The starting design is a nanobody of 117 residues, modelled against the translesion DNA synthesis-associated protein ImuA from Hahella. All structures and binding effects described here come from computation, not measurement.

The target sequence is: MLEQAINRGQVWRGKHFSSVPIKGLDTGFPSLNQALADGGWPADGVTEIEYRSLGMGEVSLLFPALAPLSHQDQWILWVAPPYPLYAPALINGGLSLYNNLIIQPQSRRDLLWSIEESLKSSSSSAVLAWPESMRPEHVRRLQIIATQQQKPCFLFQDRQYANSPSSLRACLKMLPQGGLCVEIQKQRRGWAAAKVAINPPHPLSFLIRPPFPSAAESDAHRKIVR

The starting nanobody is: QVQLAESGGGLVQPGGSLRLSCSASGGNPIFPELGWYRQAPGKQRELVASISYVLGITTNYADSVKGRFTISRDNVEKRVYLEMNNLKPEDTAVYYCNAVTKKKSYWGQGTQVTVSS

Predicted complex (target, then binder):
């Protein structure tokens, strides 16, 4: 049993010995998978991603991992995204358009609560969120829920706390040639920090006015006035 | 399982305002689309307003209510509202809350709105 699992690459080597397969979400980048304790993004915990500017590829970085989830009969929940999702970017990243929902909380307290409820829902497969600031005690609560629910939670922040108790903390830097350096600052089980250069499938920006508004946004102005 | 309950209907004079509320209970379903429909006596049920959260937040209104009615949602309390202003006698109908999951459409029992002097 264990030898068969090792021969198939279901357990990681050199750091841990486990009788249960360790499975992260395949990042789509072999070099990044090799640097991660779970062999991919934590599938049962919080991943904190520090970005320096919106639209640097921080979202498209996740597309290879999100694409398989987006084709399941469950929702990928996008909590407080700072700009509208750009459908052509999702399509080019291999995501189904049908299984993505936007949640826009009205306050910071409602934001944290929305992330928690999104993780607890039996209808969600992943949660992505853009909190302004996430204190370590709040990250700990989300980490516990994500572990209990066996769901990945990605937090995009422009600043992180060094002592945050998430499963993975990474900082993104743009490379001159247009790719990203993923700087793994901390991860669980004592795995080493690492820097990994990758090229995300489409580093499209949500920061610039969409090339064309979604049909939903084109209609929103004439329907929201009241 | 999922139950929708409307409230806020009643009798109001022309030009008046009402706010309808719909709450959902049962399970913890995600509703990608929520809406309000109405049915006047002898007429078919018609869309009044809807709000969708797929890939973005969009609203859709019947032409007869544009500029007078506003749909909104409280995701935390799992409520949807219909703010109705400048009400007219032709707005008289039973108003139904509608919630759509990935596979099913759910309806409330309806609340009567009567606009008359």
């Amino acid at each position: 049993m264990l030898e068969q699992a090792i021969n198939r690459g279901q357990v990681w080597r050199g750091k841990h010995f486990s009788s249960v397969p360790i499975k992260g979400l395949d990042t789509g980048f072999p070099s990044l998978n090799q640097a991660l304790a779970d062999g991919g993004w934590p599938a049962d915990g919080v991943t904190e991603i520090e970005y320096r500017s919106l639209g640097m590829g921080e979202v498209s970085l996740l597309f290879p991992a999100l694409a398989p989830l987006s084709h399941q009969d469950q929702w990928i929940l996008w909590v407080a995204p700072p700009y509208p999702l750009y459908a052509p970017a999702l399509i080019n990243g291999g995501l189904s358009l049908y299984n993505n929902l936007i949640i826009q909380p009205q306050s910071r307290r409602d934001l944290l609560w929305s992330i928690e409820e999104s993780l607890k829902s039996s209808s969600s497969s992943a949660v992505l969120a853009w909190p302004e600031s996430m204190r370590p005690e709040h990250v700990r609560r989300l980490q516990i829920i994500a572990t209990q629910q066996q769901k990945p939670c990605f937090l995009f922040q422009d600043r992180q706390y060094a002592n945050s108790p998430s499963s993975l903390r990474a900082c993104l830097k743009m490379l001159p040639q247009g790719g990203l350096c993923v700087e793994i600052q901390k991860q669980r089980r004592g795995w080493a920090a690492a820097k990994v250069a990758i090229n995300p499938p489409h580093p499209l920006s949500f920061l610039i006015r969409p090339p064309f508004p979604s049909a939903a946004e084109s209609d929103a102005h004439r329907k929201i006035v009241r | 399982q999922v139950q929708l309950a409307e409230s806020g209907g009643g009798l109001v004079q022309p030009g008046g305002s009402l706010r309808l509320s719909c709450s959902a209970s049962g399970g913890n379903p995600i509703f990608p689309e929520l809406g309000w429909y109405r049915q006047a006596p002898g007429k078919q049920r018609e869309l009044v307003a809807s709000i969708s959260y797929v890939l973005g937040i969009t609203t859709n209104y019947a032409d007869s209510v544009k500029g007078r009615f506003t749909i909104s949602r409280d995701n935390v309390e799992k409520r949807v509202y219909l703010e109705m202003n400048n009400l007219k006698p032709e707005d008289t109908a039973v108003y139904y809350c509608n919630a759509v999951t990935k596979k099913k459409s759910y309806w409330g029992q309806g609340t009567q709105v009567t606009v008359s002097s």

Residues are numbered sequentially along each chain, not by an antibody scheme. The binder's CDR2 lies along a target strand, where Y53 and L55 form backbone-to-backbone hydrogen bonds with target I102 and N100, respectively. In CDR1, I30 and P32 cover a hydrophobic patch around target W75 and L101. In CDR3, K102 and K103 reach the acidic D73 in a target loop, while framework V76 rests on D110 and W113 in a target helix. Each mutant is built on and compared with the template, meaning the best design so far.

What happens with Y53S/T59E, which shrinks the tyrosine paired with target I102 and puts a charge on a CDR2 position with no steady contact? Predicted affinity rises, and both substitutions enter the template. The pose shifts: binder S53 keeps the backbone bond and packs against target L101, binder I57 gains contact with target I102, and binder E59 has no steady partner. A backbone bond needs no particular side chain, so the smaller serine may let the loop settle better against the strand.

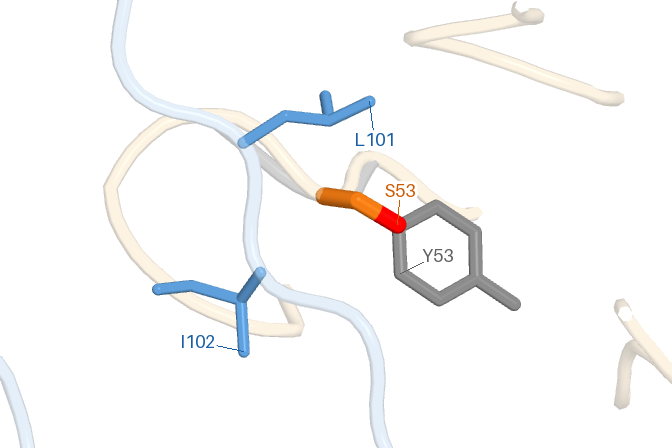
Y53S is shown beside target L101 and I102, with the old side chain gray, the new one orange and target residues blue. Only one of the repeated predictions is pictured each time, with dashes for its possible hydrogen bonds; the text goes by what most predictions agree on, which may be fewer bonds.

How does I30N/K102P fare, given that binder I30 sits against target W75, L77, S121 and S123, while binder K102 lies along target D73, Q74 and W75 and hydrogen-bonds to N99? The calculation strongly disfavors it and finds no reliable pose. Asparagine brings a polar amide to a largely greasy patch, and proline removes the lysine's amine while constraining the backbone. Either could be responsible.

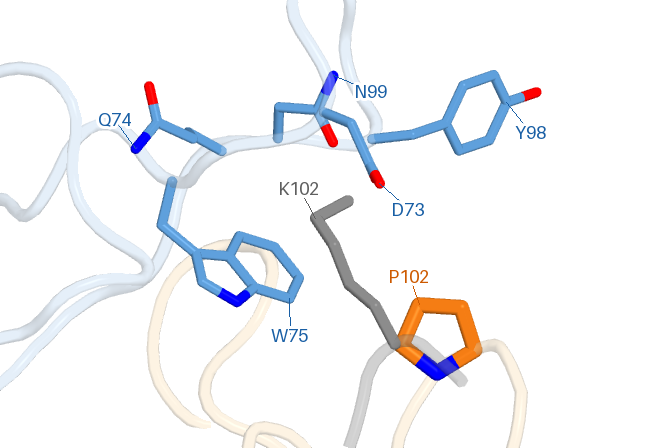
K102P is overlaid on the template's pose near target D73, Q74, W75 and N99.

What about I30K alone, which offers a long, charged side chain to the isoleucine's site beside target W75 and L77? Predicted affinity falls sharply, and the nanobody can no longer be placed with confidence. The likely cost is stripping water from a charge to bring it against hydrophobic residues.

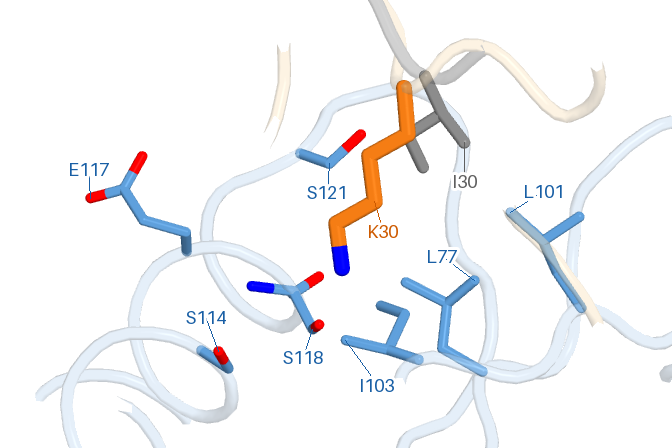
I30K is laid onto the template's pose among target residues including L77, L101, E117 and S121.

Suppose the residue on that patch stays hydrophobic, and the serine touching target L101 and I102 becomes acidic: what does I30L/S53D do? It is predicted to impair binding severely, leaving no dependable structure to inspect. Leucine branches differently from isoleucine and may fit less well, or aspartate may be poorly accommodated next to target L101. This mutant cannot separate the two.

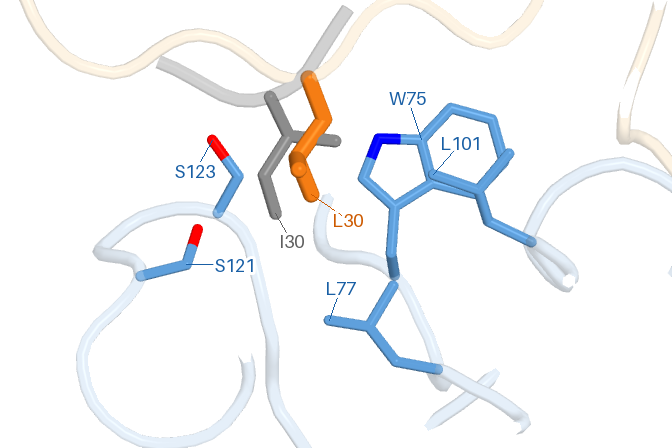
I30L appears with target W75, L77, L101, S121 and S123.

What follows from K102E/K103N, when the first lysine contacts target D73, Q74, W75 and N99 and the second only grazes D73 in this template? The modelled interaction gets weaker. In a shifted pose, binder E102 merely brushes target D73, W75, K223 and V225, the hydrogen bond to target N99 is gone, and binder N103 has no lasting contact. Trading positive charges for a negative one beside an aspartate plausibly turns attraction into repulsion.

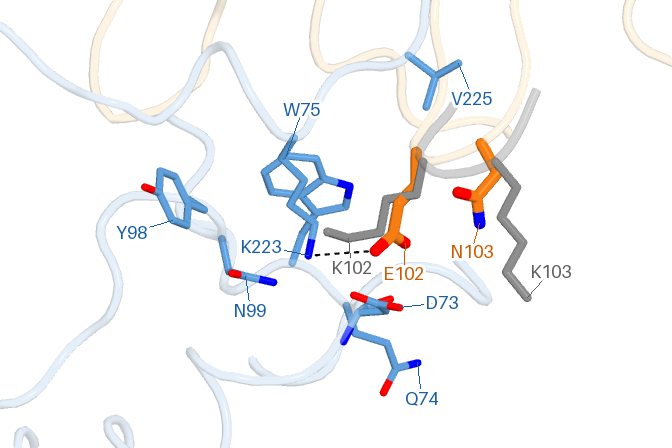
K102E/K103N is shown with target residues including D73, W75, N99, K223 and V225.

Binder L55 leans on target L97 while its backbone pairs with target N100, so what does an aromatic ring do there in L55F? Predicted affinity drops steeply, and no convincing pose emerges. Phenylalanine is still hydrophobic, which suggests a problem of shape: its larger, rigid ring may not fit while the backbone stays paired.

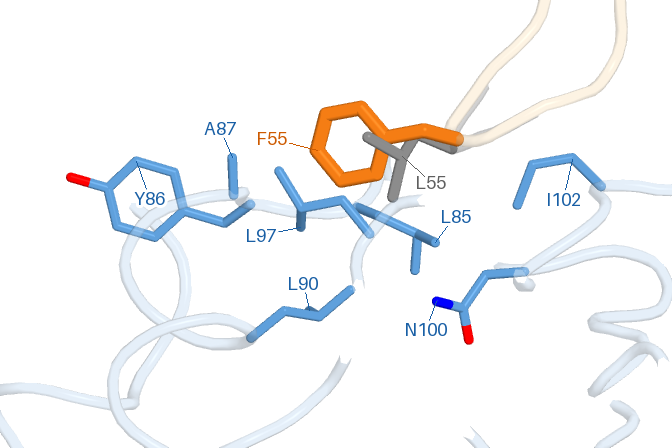
L55F is drawn among target residues including L85, L90, L97 and N100.

How does K102I turn out, placing a purely hydrophobic residue where the lysine meets target D73, Q74, W75 and N99? It is heavily disfavored by the calculation, with the binder's placement left uncertain. Isoleucine could in principle pack on tryptophan, but its side chain can neither complement target D73 nor donate a hydrogen bond to N99. Lysine's reach and charged tip both seem to matter.

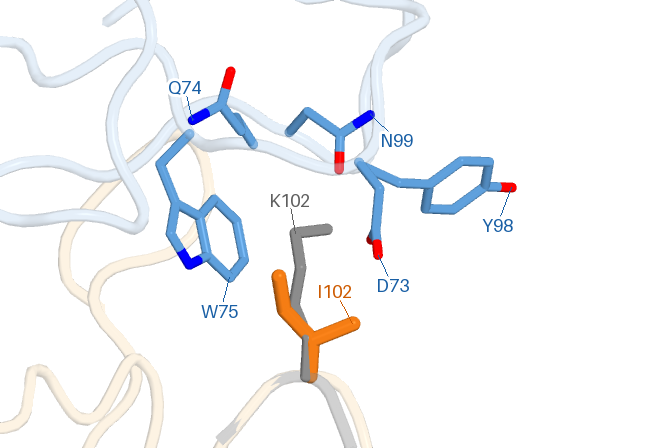
K102I is superimposed on the template's pose beside target D73, Q74, W75 and N99.

And P32I, which exchanges the CDR1 proline resting on target W75 for a bulkier hydrophobic residue? The modelled interaction becomes much weaker, without a trustworthy pose. The branched side chain may crowd the tryptophan or reshape the loop that also carries binder I30.

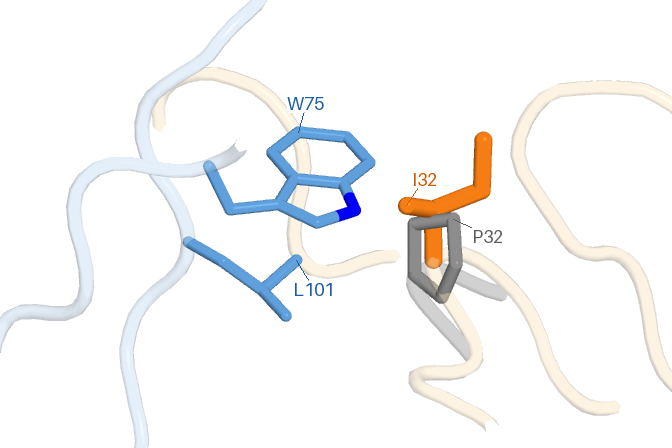
P32I is placed on the template's pose next to target W75 and L101.

What comes of S53F/K102P, with a ring replacing the serine beside target L101 and a proline replacing the lysine beside target D73, W75 and N99? Predicted affinity falls far below the template's, and the complex has no well-defined arrangement. Every other mutant lacking binder K102 also loses ground, so the proline may be explanation enough. Little can be concluded about the phenylalanine.

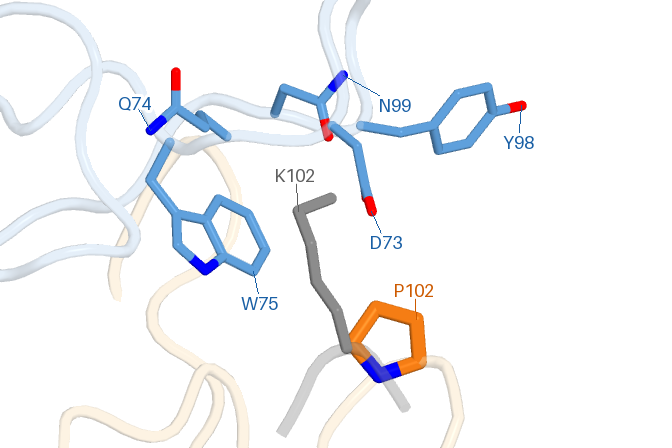
K102P is overlaid on the template's pose with target D73, Q74, W75, Y98 and N99.

How does the interface respond to S53W/V54S, which enlarges the serine at target L101 and swaps the valine lying on target W75 for a small polar residue? The pair is predicted to impair binding greatly, and no pose is credible. Tryptophan may be too large for the space beside the strand, though the starting tyrosine is accommodated there. Losing the valine's hydrophobic contact could matter just as much.

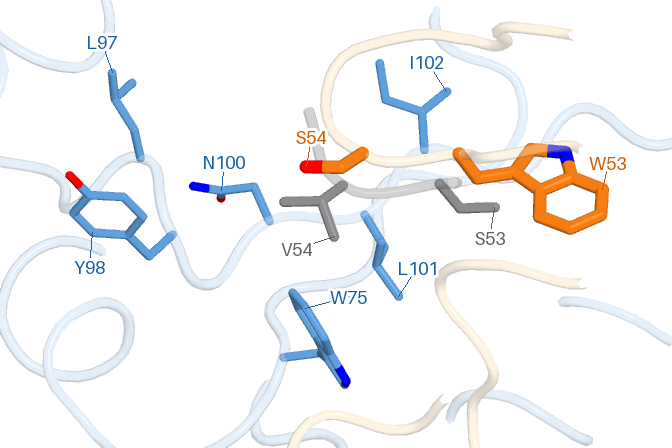
S53W/V54S is shown with target residues including W75, N100, L101 and I102.

What does G56E do, adding an acidic side chain to a CDR2 glycine that only skims target I102? The calculation favors it, and it joins Y53S/T59E in the template. Binder E56 itself still hardly reaches target I102, but binder I30 gains packing on target L101, and binder L55 on target L85. The benefit therefore looks indirect, perhaps because replacing a flexible glycine steadies the loop.

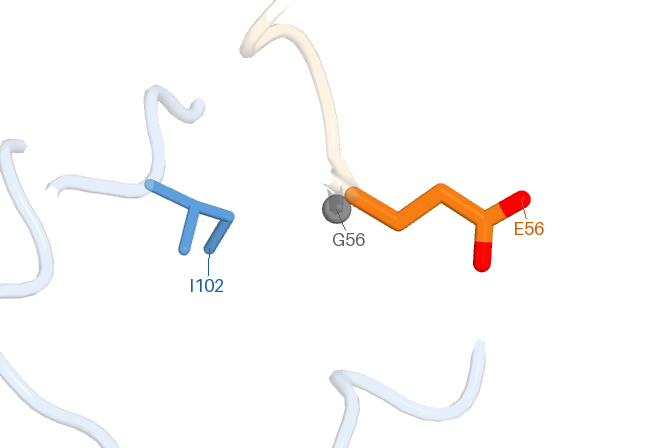
G56E is seen next to target I102.

What about a glutamate in CDR3, through S105E, at a serine with no steady target contact? Predicted affinity is essentially unchanged, and the template keeps its serine. The glutamate finds no lasting partner either, so it probably stays in solvent.

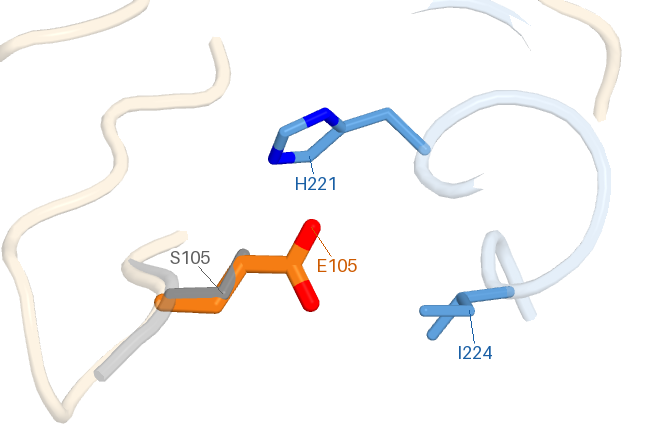
S105E is shown near target H221 and I224, with the previous binder laid onto the new pose.

Binder I57 packs against target I102 and Q104, so what is the effect of a broader hydrophobic surface in I57F? The modelled interaction weakens greatly, and the substitution is dropped. Phenylalanine touches the same target residues, so the contacts do not explain the loss.

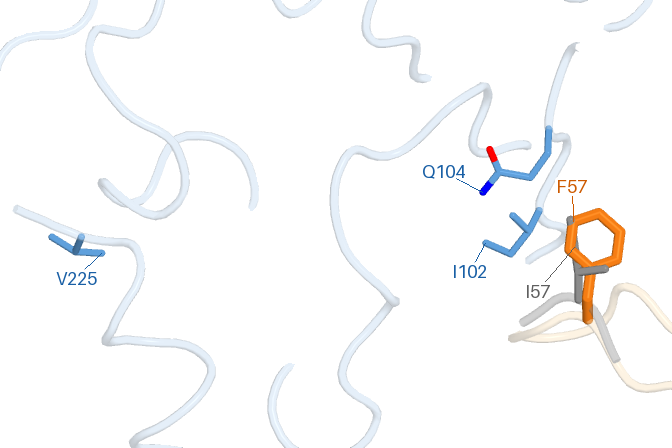
I57F appears beside target I102, Q104 and V225.

What happens when E59T restores the original threonine, replacing a glutamate that has no steady contact? The calculation finds little difference, and E59 stays in the template. Threonine makes no steady contact either. This suggests that Y53S supplies the gain seen with Y53S/T59E, although the comparison is now made with G56E present.

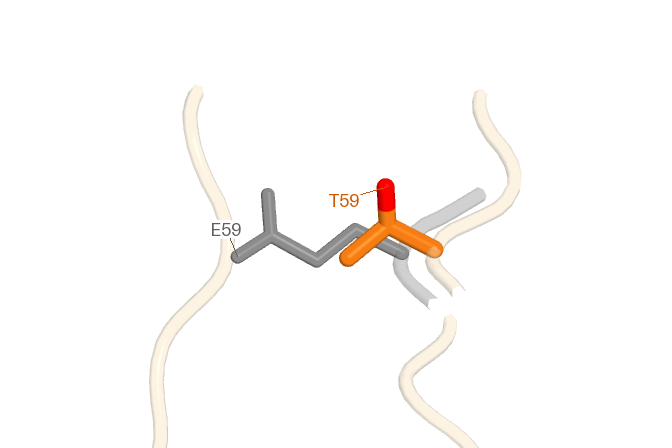
E59T is shown with no target residue near enough to draw.

How does P32A/K103Y fare, trimming the proline that now touches target W75 and L101 and replacing a lysine that now forms a salt bridge with target D73? It is predicted to improve binding, and both substitutions are kept. Binder A32 stays on target W75, though neither it nor binder I30 retains packing on target L101. Binder Y103 hydrogen-bonds to the backbone of target D73 and packs against D73 and S123. These contacts may outweigh the lost salt bridge, and alanine may fit where isoleucine is too bulky, but neither substitution can be credited alone.

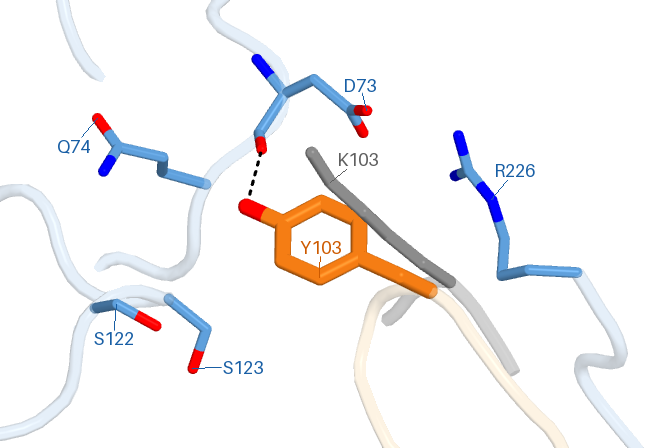
K103Y is shown with target residues including D73, Q74 and S123, with the previous binder laid onto the new pose.

The best design overall carries P32A/Y53S/G56E/T59E/K103Y. Its modelled interface is confident, and the calculation favors it far above the starting nanobody.

Its sequence is: QVQLAESGGGLVQPGGSLRLSCSASGGNPIFAELGWYRQAPGKQRELVASISSVLEITENYADSVKGRFTISRDNVEKRVYLEMNNLKPEDTAVYYCNAVTKYKSYWGQGTQVTVSS

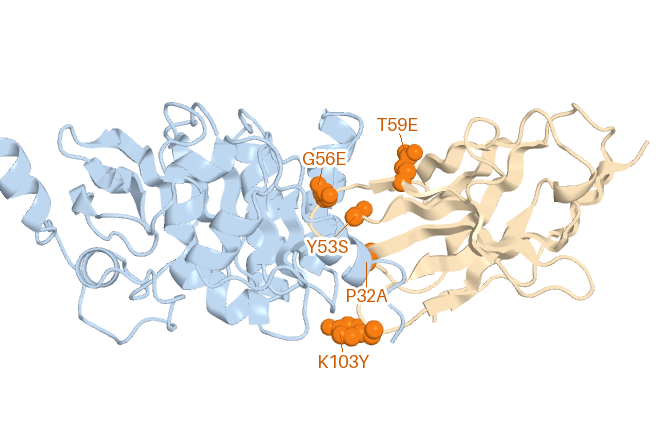
The whole final complex shows the target in pale blue and the binder in pale orange, with side chains that differ from the start as orange spheres.

Against this target, the predictions favor a CDR2 whose backbone pairs with target N100 and I102. That loop does best with a small serine at binder position 53, glutamate over glycine at 56, and aliphatic residues at 54, 55 and 57, which meet target W75, L85 and I102, respectively. In CDR1, they favor isoleucine at 30, against target L77 and S121, and a compact residue at 32, against target W75. In CDR3, they favor lysine at 102, which in the final model forms a salt bridge with target D73 and a hydrogen bond with N99, and tyrosine at 103, at least alongside binder A32. Binder N28 hydrogen-bonds to target E117, and binder V76 and K78 rest on target W113, though no mutant tests these positions.

The calculations disfavor lysine at binder position 30, isoleucine at 32, phenylalanine at 55 or 57, and every mutant tried that removes K102. Aspartate, phenylalanine and tryptophan at 53 are suspect, but appear only in double mutants. Binder positions 59 and 105, which lack steady contacts, are predicted to be indifferent to the substitutions tried.